Changing a minibinder against a bacterial MaoC-like protein

The target is a bacterial MaoC-like domain-containing protein, possibly one domain of it: MIAVDHVAELAPHVGEELGVSDWVLLDEEAIASFGKVTGDTHWVHMDADRARRETPFGSSIAHGFFILSLVTGLSGQCYAVRNASRWMNYGVDRVRFTAVVAAGSRLRLRLKLLELEPAKAGTRLRFGCTLELEGSERPAAVCEWICIAYEGEG

The starting design is a 70-residue minibinder: MTAPQVANDLQYELQENEDMTDEEIVKLVKSKMKDLTVEESKKVINWLKLVFGDSKIGERLKERLLRLVQ

Folding the sequences together gives this model.
């Protein structure tokens, strides 16, 4: 895990891995809750008994957007900027959902710093994100994540 | 390979290689599923049909692959 006091101190780490999170378990309840909140209630996500009977995955499967949504929470285990006053979650690019994730699977985030550049009022950061699936060479998802960090005026 | 792993691998390979011939697809599927039970193979095939639906790949799968597990 790379930890720095100020955003600019991340600059030497451009092109490098910042850190890897711990494994997180995705269970049936979490997947069903995401379906209820978002309204994507397709049976593959919501009906574990049917998913067990009709698919090879043994239980309900996670929504791709649920897997993507884990990036922000898990990123706190990958890097830190102690004196950043505010972070804006600006967007994502090049999202691919590359393996099906069944309930009972564990995921983790591997975070790489791709770019760091000045923005109008802050610093723009681009992260390479790999959501690794335990026991699989193929990740669950990959994307590029864009944040803007603001530090207060001295 | 387990049935979930086979399903993931086949889905990925079919999505990334849209230019495969029917013969290449059948060979790939037979190879990946060779160690699965009949029951597991049917579930993998049904999953691929669900994912690809009425797409070009889905139409090529419907008739040809069911016969491989029977």
């Amino acid at each position: 895990m790379i930890a720095v006091d100020h955003v600019a101190e991340l600059a030497p780490h451009v092109g490098e891995e910042l850190g890897v999170s711990d494994w997180v378990l995705l269970d049936e309840e979490a997947i069903a809750s995401f379906g209820k909140v978002t309204g994507d209630t397709h049976w593959v996500h919501m009906d574990a008994d049917r998913a067990r009977r009709e698919t090879p995955f043994g239980s309900s499967i996670a929504h791709g957007f649920f897997i993507l949504s884990l990036v922000t929470g898990l990123s706190g285990q990958c890097y830190a900027v102690r004196n950043a006053s505010r972070w804006m979650n600006y967007g994502v690019d090049r999202v691919r959902f590359t393996a099906v994730v069944a309930a009972g699977s564990r995921l983790r985030l591997r975070l790489k710093l791709l770019e760091l550049e000045p923005a109008k009022a802050g610093t723009r950061l681009r992260f390479g994100c790999t959501l690794e699936l335990e026991g699989s060479e193929r990740p669950a998802a990959v994307c590029e994540w864009i944040c803007i960090a603001y530090e207060g005026e001295g | 390979m387990t049935a979930p792993q086979v399903a993931n691998d086949l889905q990925y390979e079919l999505q990334e290689n849209e230019d495969m011939t029917d013969e290449e697809i059948v060979k790939l599927v037979k190879s990946k599923m060779k160690d699965l039970t009949v029951e597991e193979s049917k579930k993998v095939i049904n999953w691929l049909k669900l994912v690809f639906g009425d797409s070009k790949i889905g139409e090529r799968l419907k008739e040809r692959l069911l016969r491989l597990v029977q």

The site consists mostly of target loops. The binder's first helix lies against target P56, F57, A99, V100 and R138, while its third reaches target W43, R52, the T55 to F57 stretch, I61 and V100. Each trial alters the parent, meaning the best design so far, and every change is to a binder residue. All structures and binding effects here are computed, not measured, and may be mistaken.

Trial 1. The changes are P4A and L66E. Binder P4, in the first helix, rests on target F57, while L66, in the fourth, has no lasting target contact. The variant shows better predicted binding and becomes the parent. A4 still rests on F57 and E66 stays clear of the target, so contacts do not explain the gain. Alanine may suit the helix, or glutamate the binder's surface.

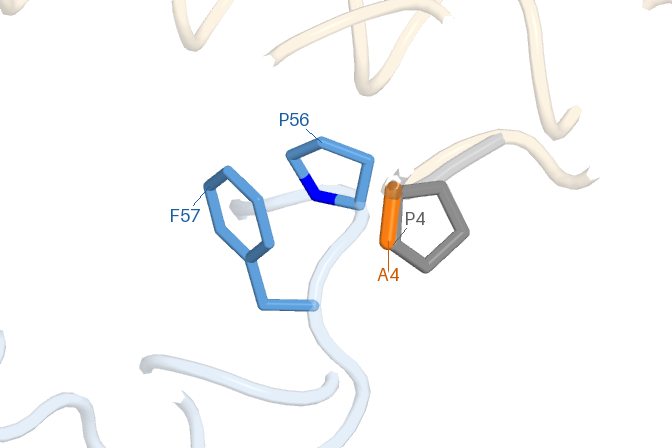
P4A beside target P56 and F57, with the old side chain gray, the new one orange and target residues blue. Dashes in these pictures mark polar contacts in a single prediction; only those that persist from model to model count as bonds in the text.

Trial 2. K43F and V44F alter the third helix. Binder K43 hydrogen-bonds to the backbone of target R52 and lies against T55 and P56, and binder V44 also meets P56. Following these changes, the binder is predicted to bind far less tightly, and the parent stays. No reliable bound arrangement emerges. Adjacent aromatic rings may be too bulky here.

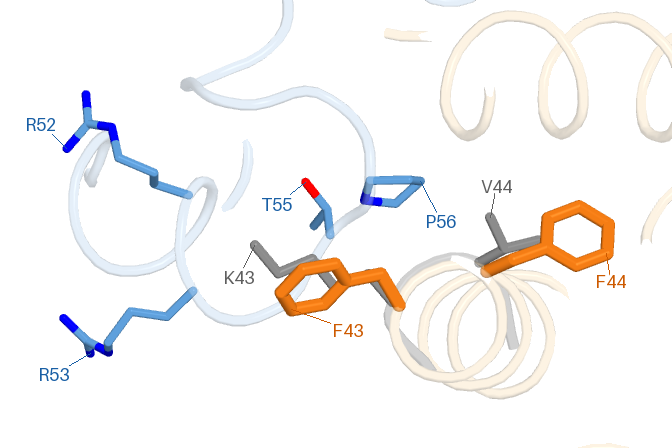
K43F and V44F near target R52, R53, T55 and P56.

Trial 3. A3S changes a residue that grazes target P56, and K43R replaces the lysine bonded to target R52. Following both, the target is expected to be bound about as well as by the parent, which is kept. Binder S3 hydrogen-bonds to the P56 backbone, while R43 keeps the packing on T55 and P56 but loses the bond to R52. These effects may cancel, or a long, positive side chain may suffice at 43.

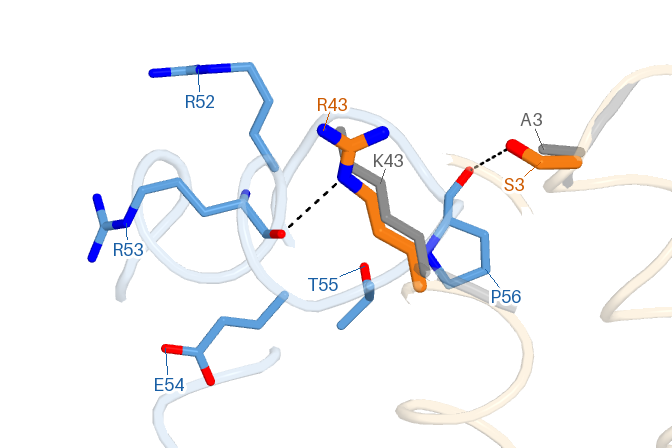
K43R and A3S with target residues R52 through P56.

Trial 4. A4P restores proline against target F57, and Y12Q replaces a first-helix tyrosine lying on target R138. For this variant, predicted binding probably persists about unchanged, and the parent stays. Binder P4 and Q12 keep those partners, though A7 loses target P56 and N8 its packing on target V100. Unless the changes offset each other, neither alanine at 4 nor a ring at 12 seems essential.

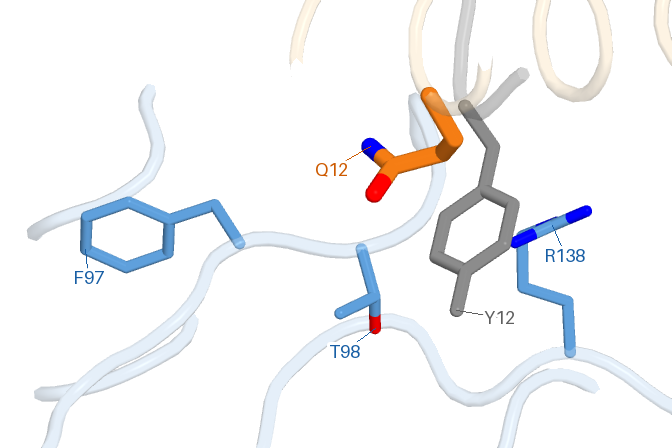
Y12Q near target F97, T98 and R138.

Trial 5. K43I replaces the lysine at target R52, T55 and P56, and L50V shortens a third-helix leucine touching target W43. Modelling suggests poorer binding, so neither is kept. Binder I43 covers target E54 to P56 without the hydrogen bond, and V50 still reaches W43. Binder Y12 gains target T98, while binder V44 loses P56. The missing charge at 43 or the smaller side chain at 50 could be responsible.

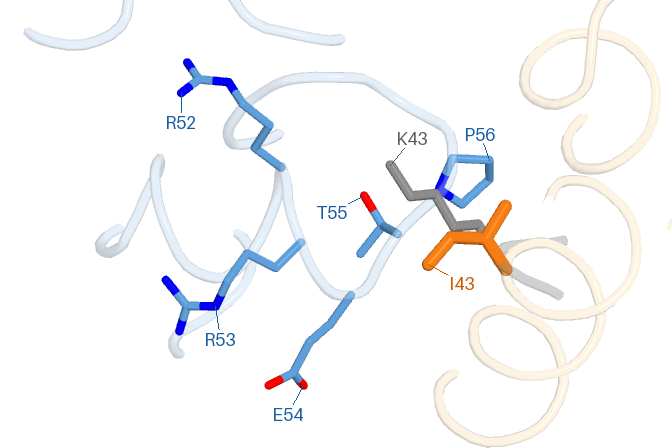
K43I beside target residues R52 through P56.

Trial 6. The changes are N8D and W47F. Binder N8 sits on target A99 and V100 and hydrogen-bonds to the V100 backbone, while W47 spans target T55, P56, F57, I61 and V100. With both, the modelled association seems to improve, giving a new parent. D8 keeps the asparagine's contacts and adds a salt bridge and a backbone hydrogen bond with target R138. F47 touches only F57 and V100. Binder Q15 now bonds to the target F97 backbone, Y12 reaches T98 and K43 reaches E54, while binder A7 and V44 ease off P56. The new charge pair is a plausible cause, though the smaller ring may also let the helices settle differently.

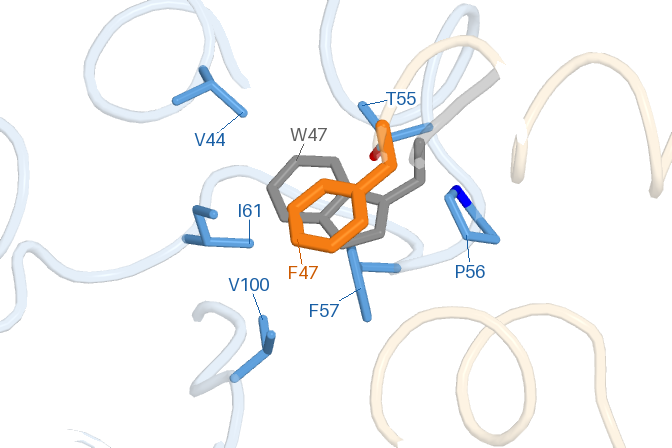
W47F among target V44, T55, P56, F57, I61 and V100.

Trial 7. D8N, V44S and F47E replace the aspartate paired with target R138, the valine skimming target P56 and the ring on target F57 and V100. The variant shows far poorer predicted binding and is set aside. Its placement is too uncertain to read contacts from. Losing the salt bridge while putting a charge against a hydrophobic patch could well be costly.

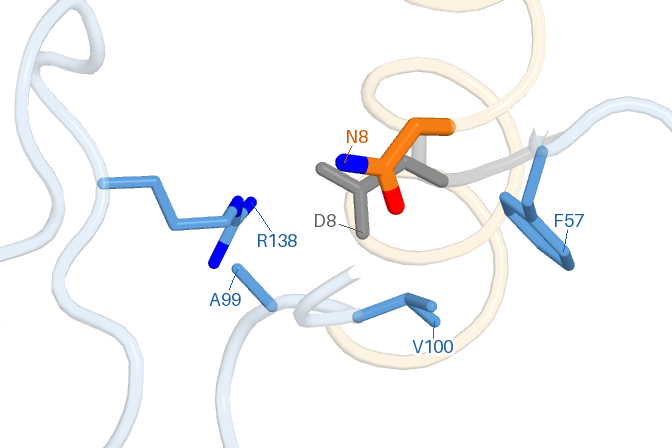
D8N near target F57, A99, V100 and R138.

Trial 8. A3V and A4M enlarge the alanines beside target P56 and F57, and E16W replaces a first-helix glutamate salt-bridged to target R96. Following these changes, the binder is expected to bind far less tightly, and the parent stands. Binder V3, M4 and W16 pack against P56, F57 and R96 respectively, and A7 and F47 gain contact around target P56. However, the salt bridge is gone, as are the Q15 bond to target F97 and the K43 contact with target E54. Extra packing apparently cannot make up for these losses.

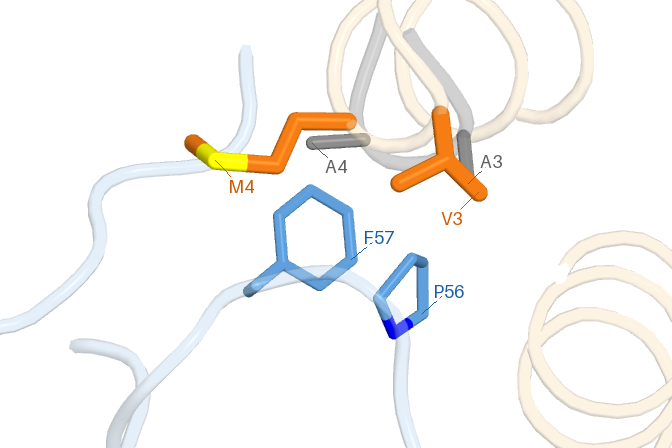
A4M and A3V beside target P56 and F57.

Trial 9. A7G trims a residue resting on target F57, while G58T and R60P alter fourth-helix positions with no steady target partner. Following these changes, the target is predicted to be bound worse than by the parent, which remains. Binder G7 only brushes P56 and F57, and Q15 loses its bond to target F97, although binder V44 and F47 gain P56. Lost packing may matter, and both glycine and proline tend to destabilize helices.

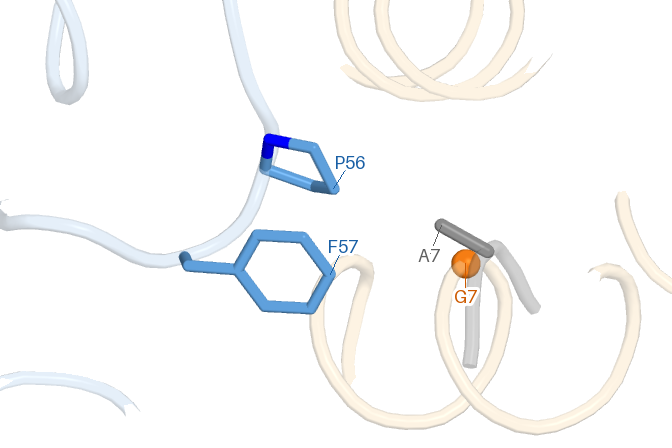
A7G beside target P56 and F57.

Trial 10. E23D changes a second-helix residue that does not engage the target, and L50I changes the leucine now lying on target H42, W43 and V44. For this variant, computed binding probably stays about the same, and neither change is carried forward. Binder I50 touches the same residues and D23 still has no partner. The patch seems to accept either hydrophobic isomer.

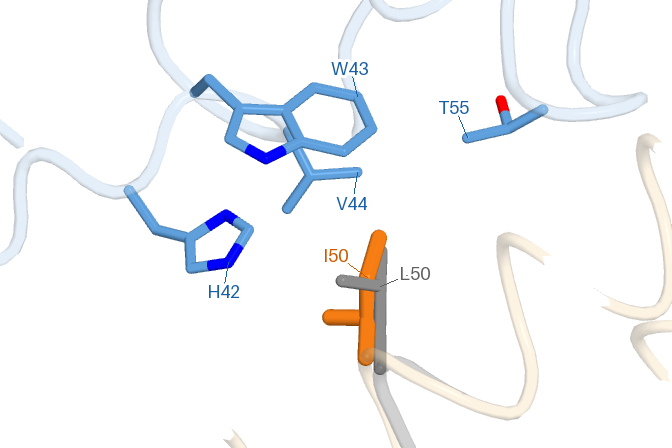
L50I near target H42, W43, V44 and T55.

Trial 11. D8P, K43E and V44I replace the aspartate bonded to target V100 and R138, the lysine bonded to target R52 and the valine near target P56. Modelling suggests far poorer binding, and the parent is retained. No trustworthy complex is found. Proline removes the carboxylate and can kink the first helix, while glutamate at 43 may repel target E54.

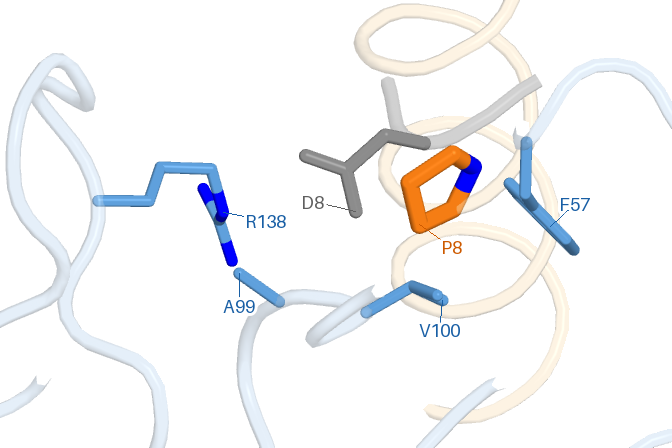
D8P near target F57, A99, V100 and R138.

Trial 12. K32Y and I57D alter residues in the second and fourth helices that lack steady target contacts, and L50I again replaces the leucine on target H42, W43 and V44. With these changes, the predicted association seems to improve, and this variant becomes the parent. Binder I50 keeps the same partners, and Y32 and D57 gain none, so contacts offer no explanation. Since L50I made no evident difference in trial 10, the other changes may be acting through the binder's fold or charge.

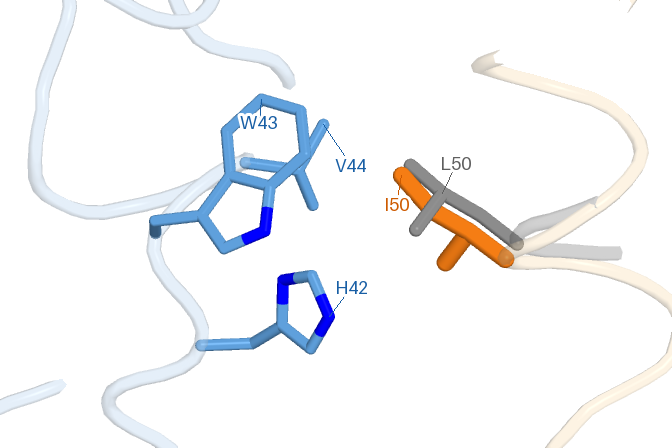
L50I against target H42, W43 and V44.

Trial 13. A4P, D8N and F47W restore starting residues, replacing the alanine on target F57, the aspartate paired with target R138 and the phenylalanine on F57 and V100. The variant shows far poorer predicted binding and is dropped. Binder P4 keeps F57 and W47 regains its broad footprint, but N8 has no link to R138. Binder Q15, K43 and I50 lose target F97, E54 and H42 respectively, while binder V44 regains P56. Proline at 4 was tolerated in trial 4, which points to positions 8 and 47 without separating them.

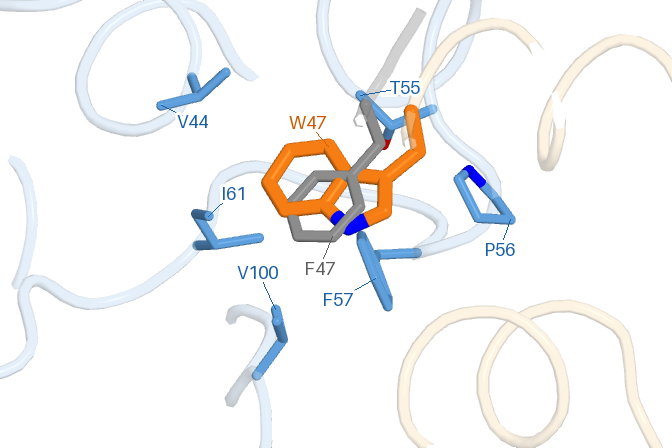
F47W among target V44, T55, P56, F57, I61 and V100.

Trial 14. A3Y enlarges the alanine grazing target P56, and Q15M replaces a glutamine that hydrogen-bonds to target R96 and the F97 backbone. Following both, the binder is expected to bind less tightly, so the parent stays. Binder Y3 lies on P56 and M15 on F97 and T98, but the hydrogen bonds vanish. This edge of the target probably prefers a polar partner.

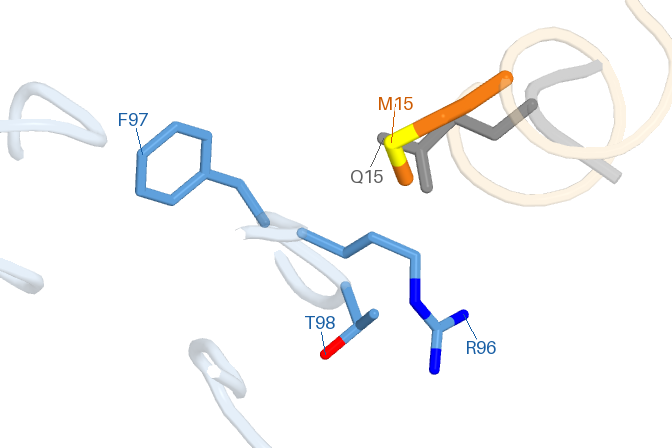
Q15M beside target R96, F97 and T98.

Trial 15. Q15R and V44K put positive charges in place of the glutamine at target R96 and F97 and the valine skimming target P56. Following these changes, the target is predicted to be bound far worse than by the parent, which is kept. The complex cannot be modelled with confidence. Binder R15 may repel target R96, and lysine may fit poorly at binder position 44.

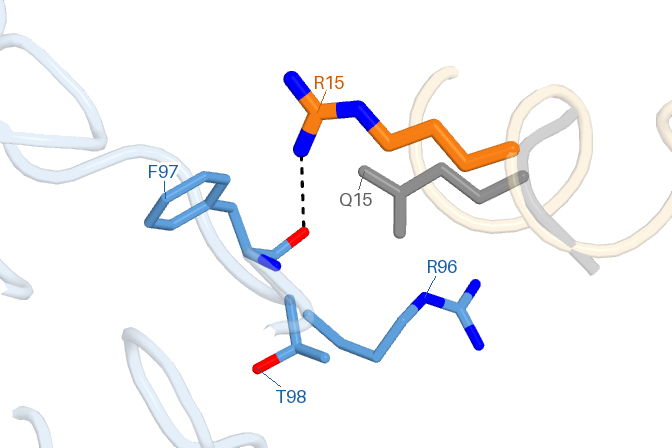
Q15R beside target R96, F97 and T98.

Trial 16. D8E lengthens the acid paired with target R138, E16D shortens the one paired with target R96, and K43L replaces the lysine bonded to target R52. For this variant, predicted binding probably deteriorates sharply, and the parent stays. Binder E8 merely packs on target V100, D16 loses steady contact, and L43 covers E54 to P56 without a hydrogen bond. Both acids keep their charge yet lose their salt bridges, suggesting that reach matters too.

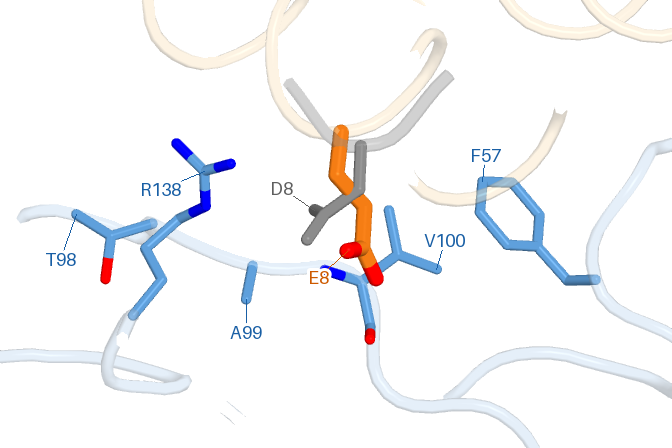
D8E near target F57, T98, A99, V100 and R138.

The best design comes from trial 12 and carries P4A, N8D, K32Y, W47F, L50I, I57D and L66E. It is predicted to bind far better than the start, with a confidently modelled interface.

Its sequence is: MTAAQVADDLQYELQENEDMTDEEIVKLVKSYMKDLTVEESKKVINFLKIVFGDSKDGERLKERLERLVQ

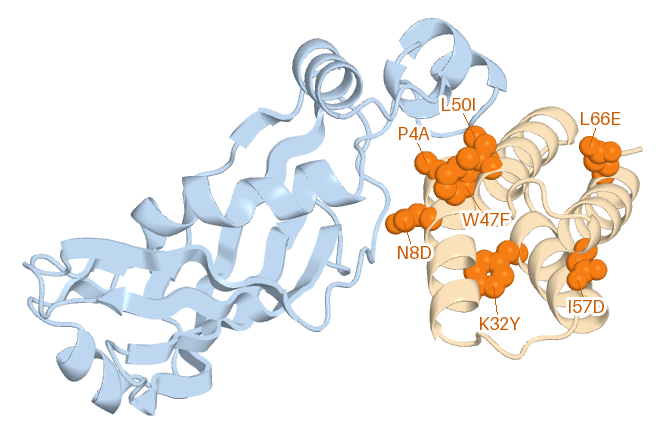
The whole final complex, with the target pale blue, the binder pale orange and side chains that differ from the start as orange spheres.

What does this target want? Because the changes came in groups, each preference is an inference. On the binder's first helix, the predictions favor polar side chains of the right length: aspartate at 8 for target R138 and the V100 backbone, glutamine at 15 for R96 and the F97 backbone, and glutamate at 16 for R96. Binder D9 also pairs with R138, though it was never varied. Small residues at 4 and 7 cover target F57, and position 12 seems to accept tyrosine or glutamine.

On the third helix, the predictions favor lysine or arginine at 43 along target E54 to P56, phenylalanine at 47 on target F57 and V100, and leucine or isoleucine at 50 on target H42, W43 and V44. Binder N46, also unvaried, bonds to the target E54 backbone. Valine is the safest choice at binder position 44, since every variant replacing it lacked a reliable complex. The predictions discourage trading polar bonds for hydrophobic bulk, placing a positive charge opposite R96, putting acids at 43 or 47, and introducing glycine or proline in the middle of a helix.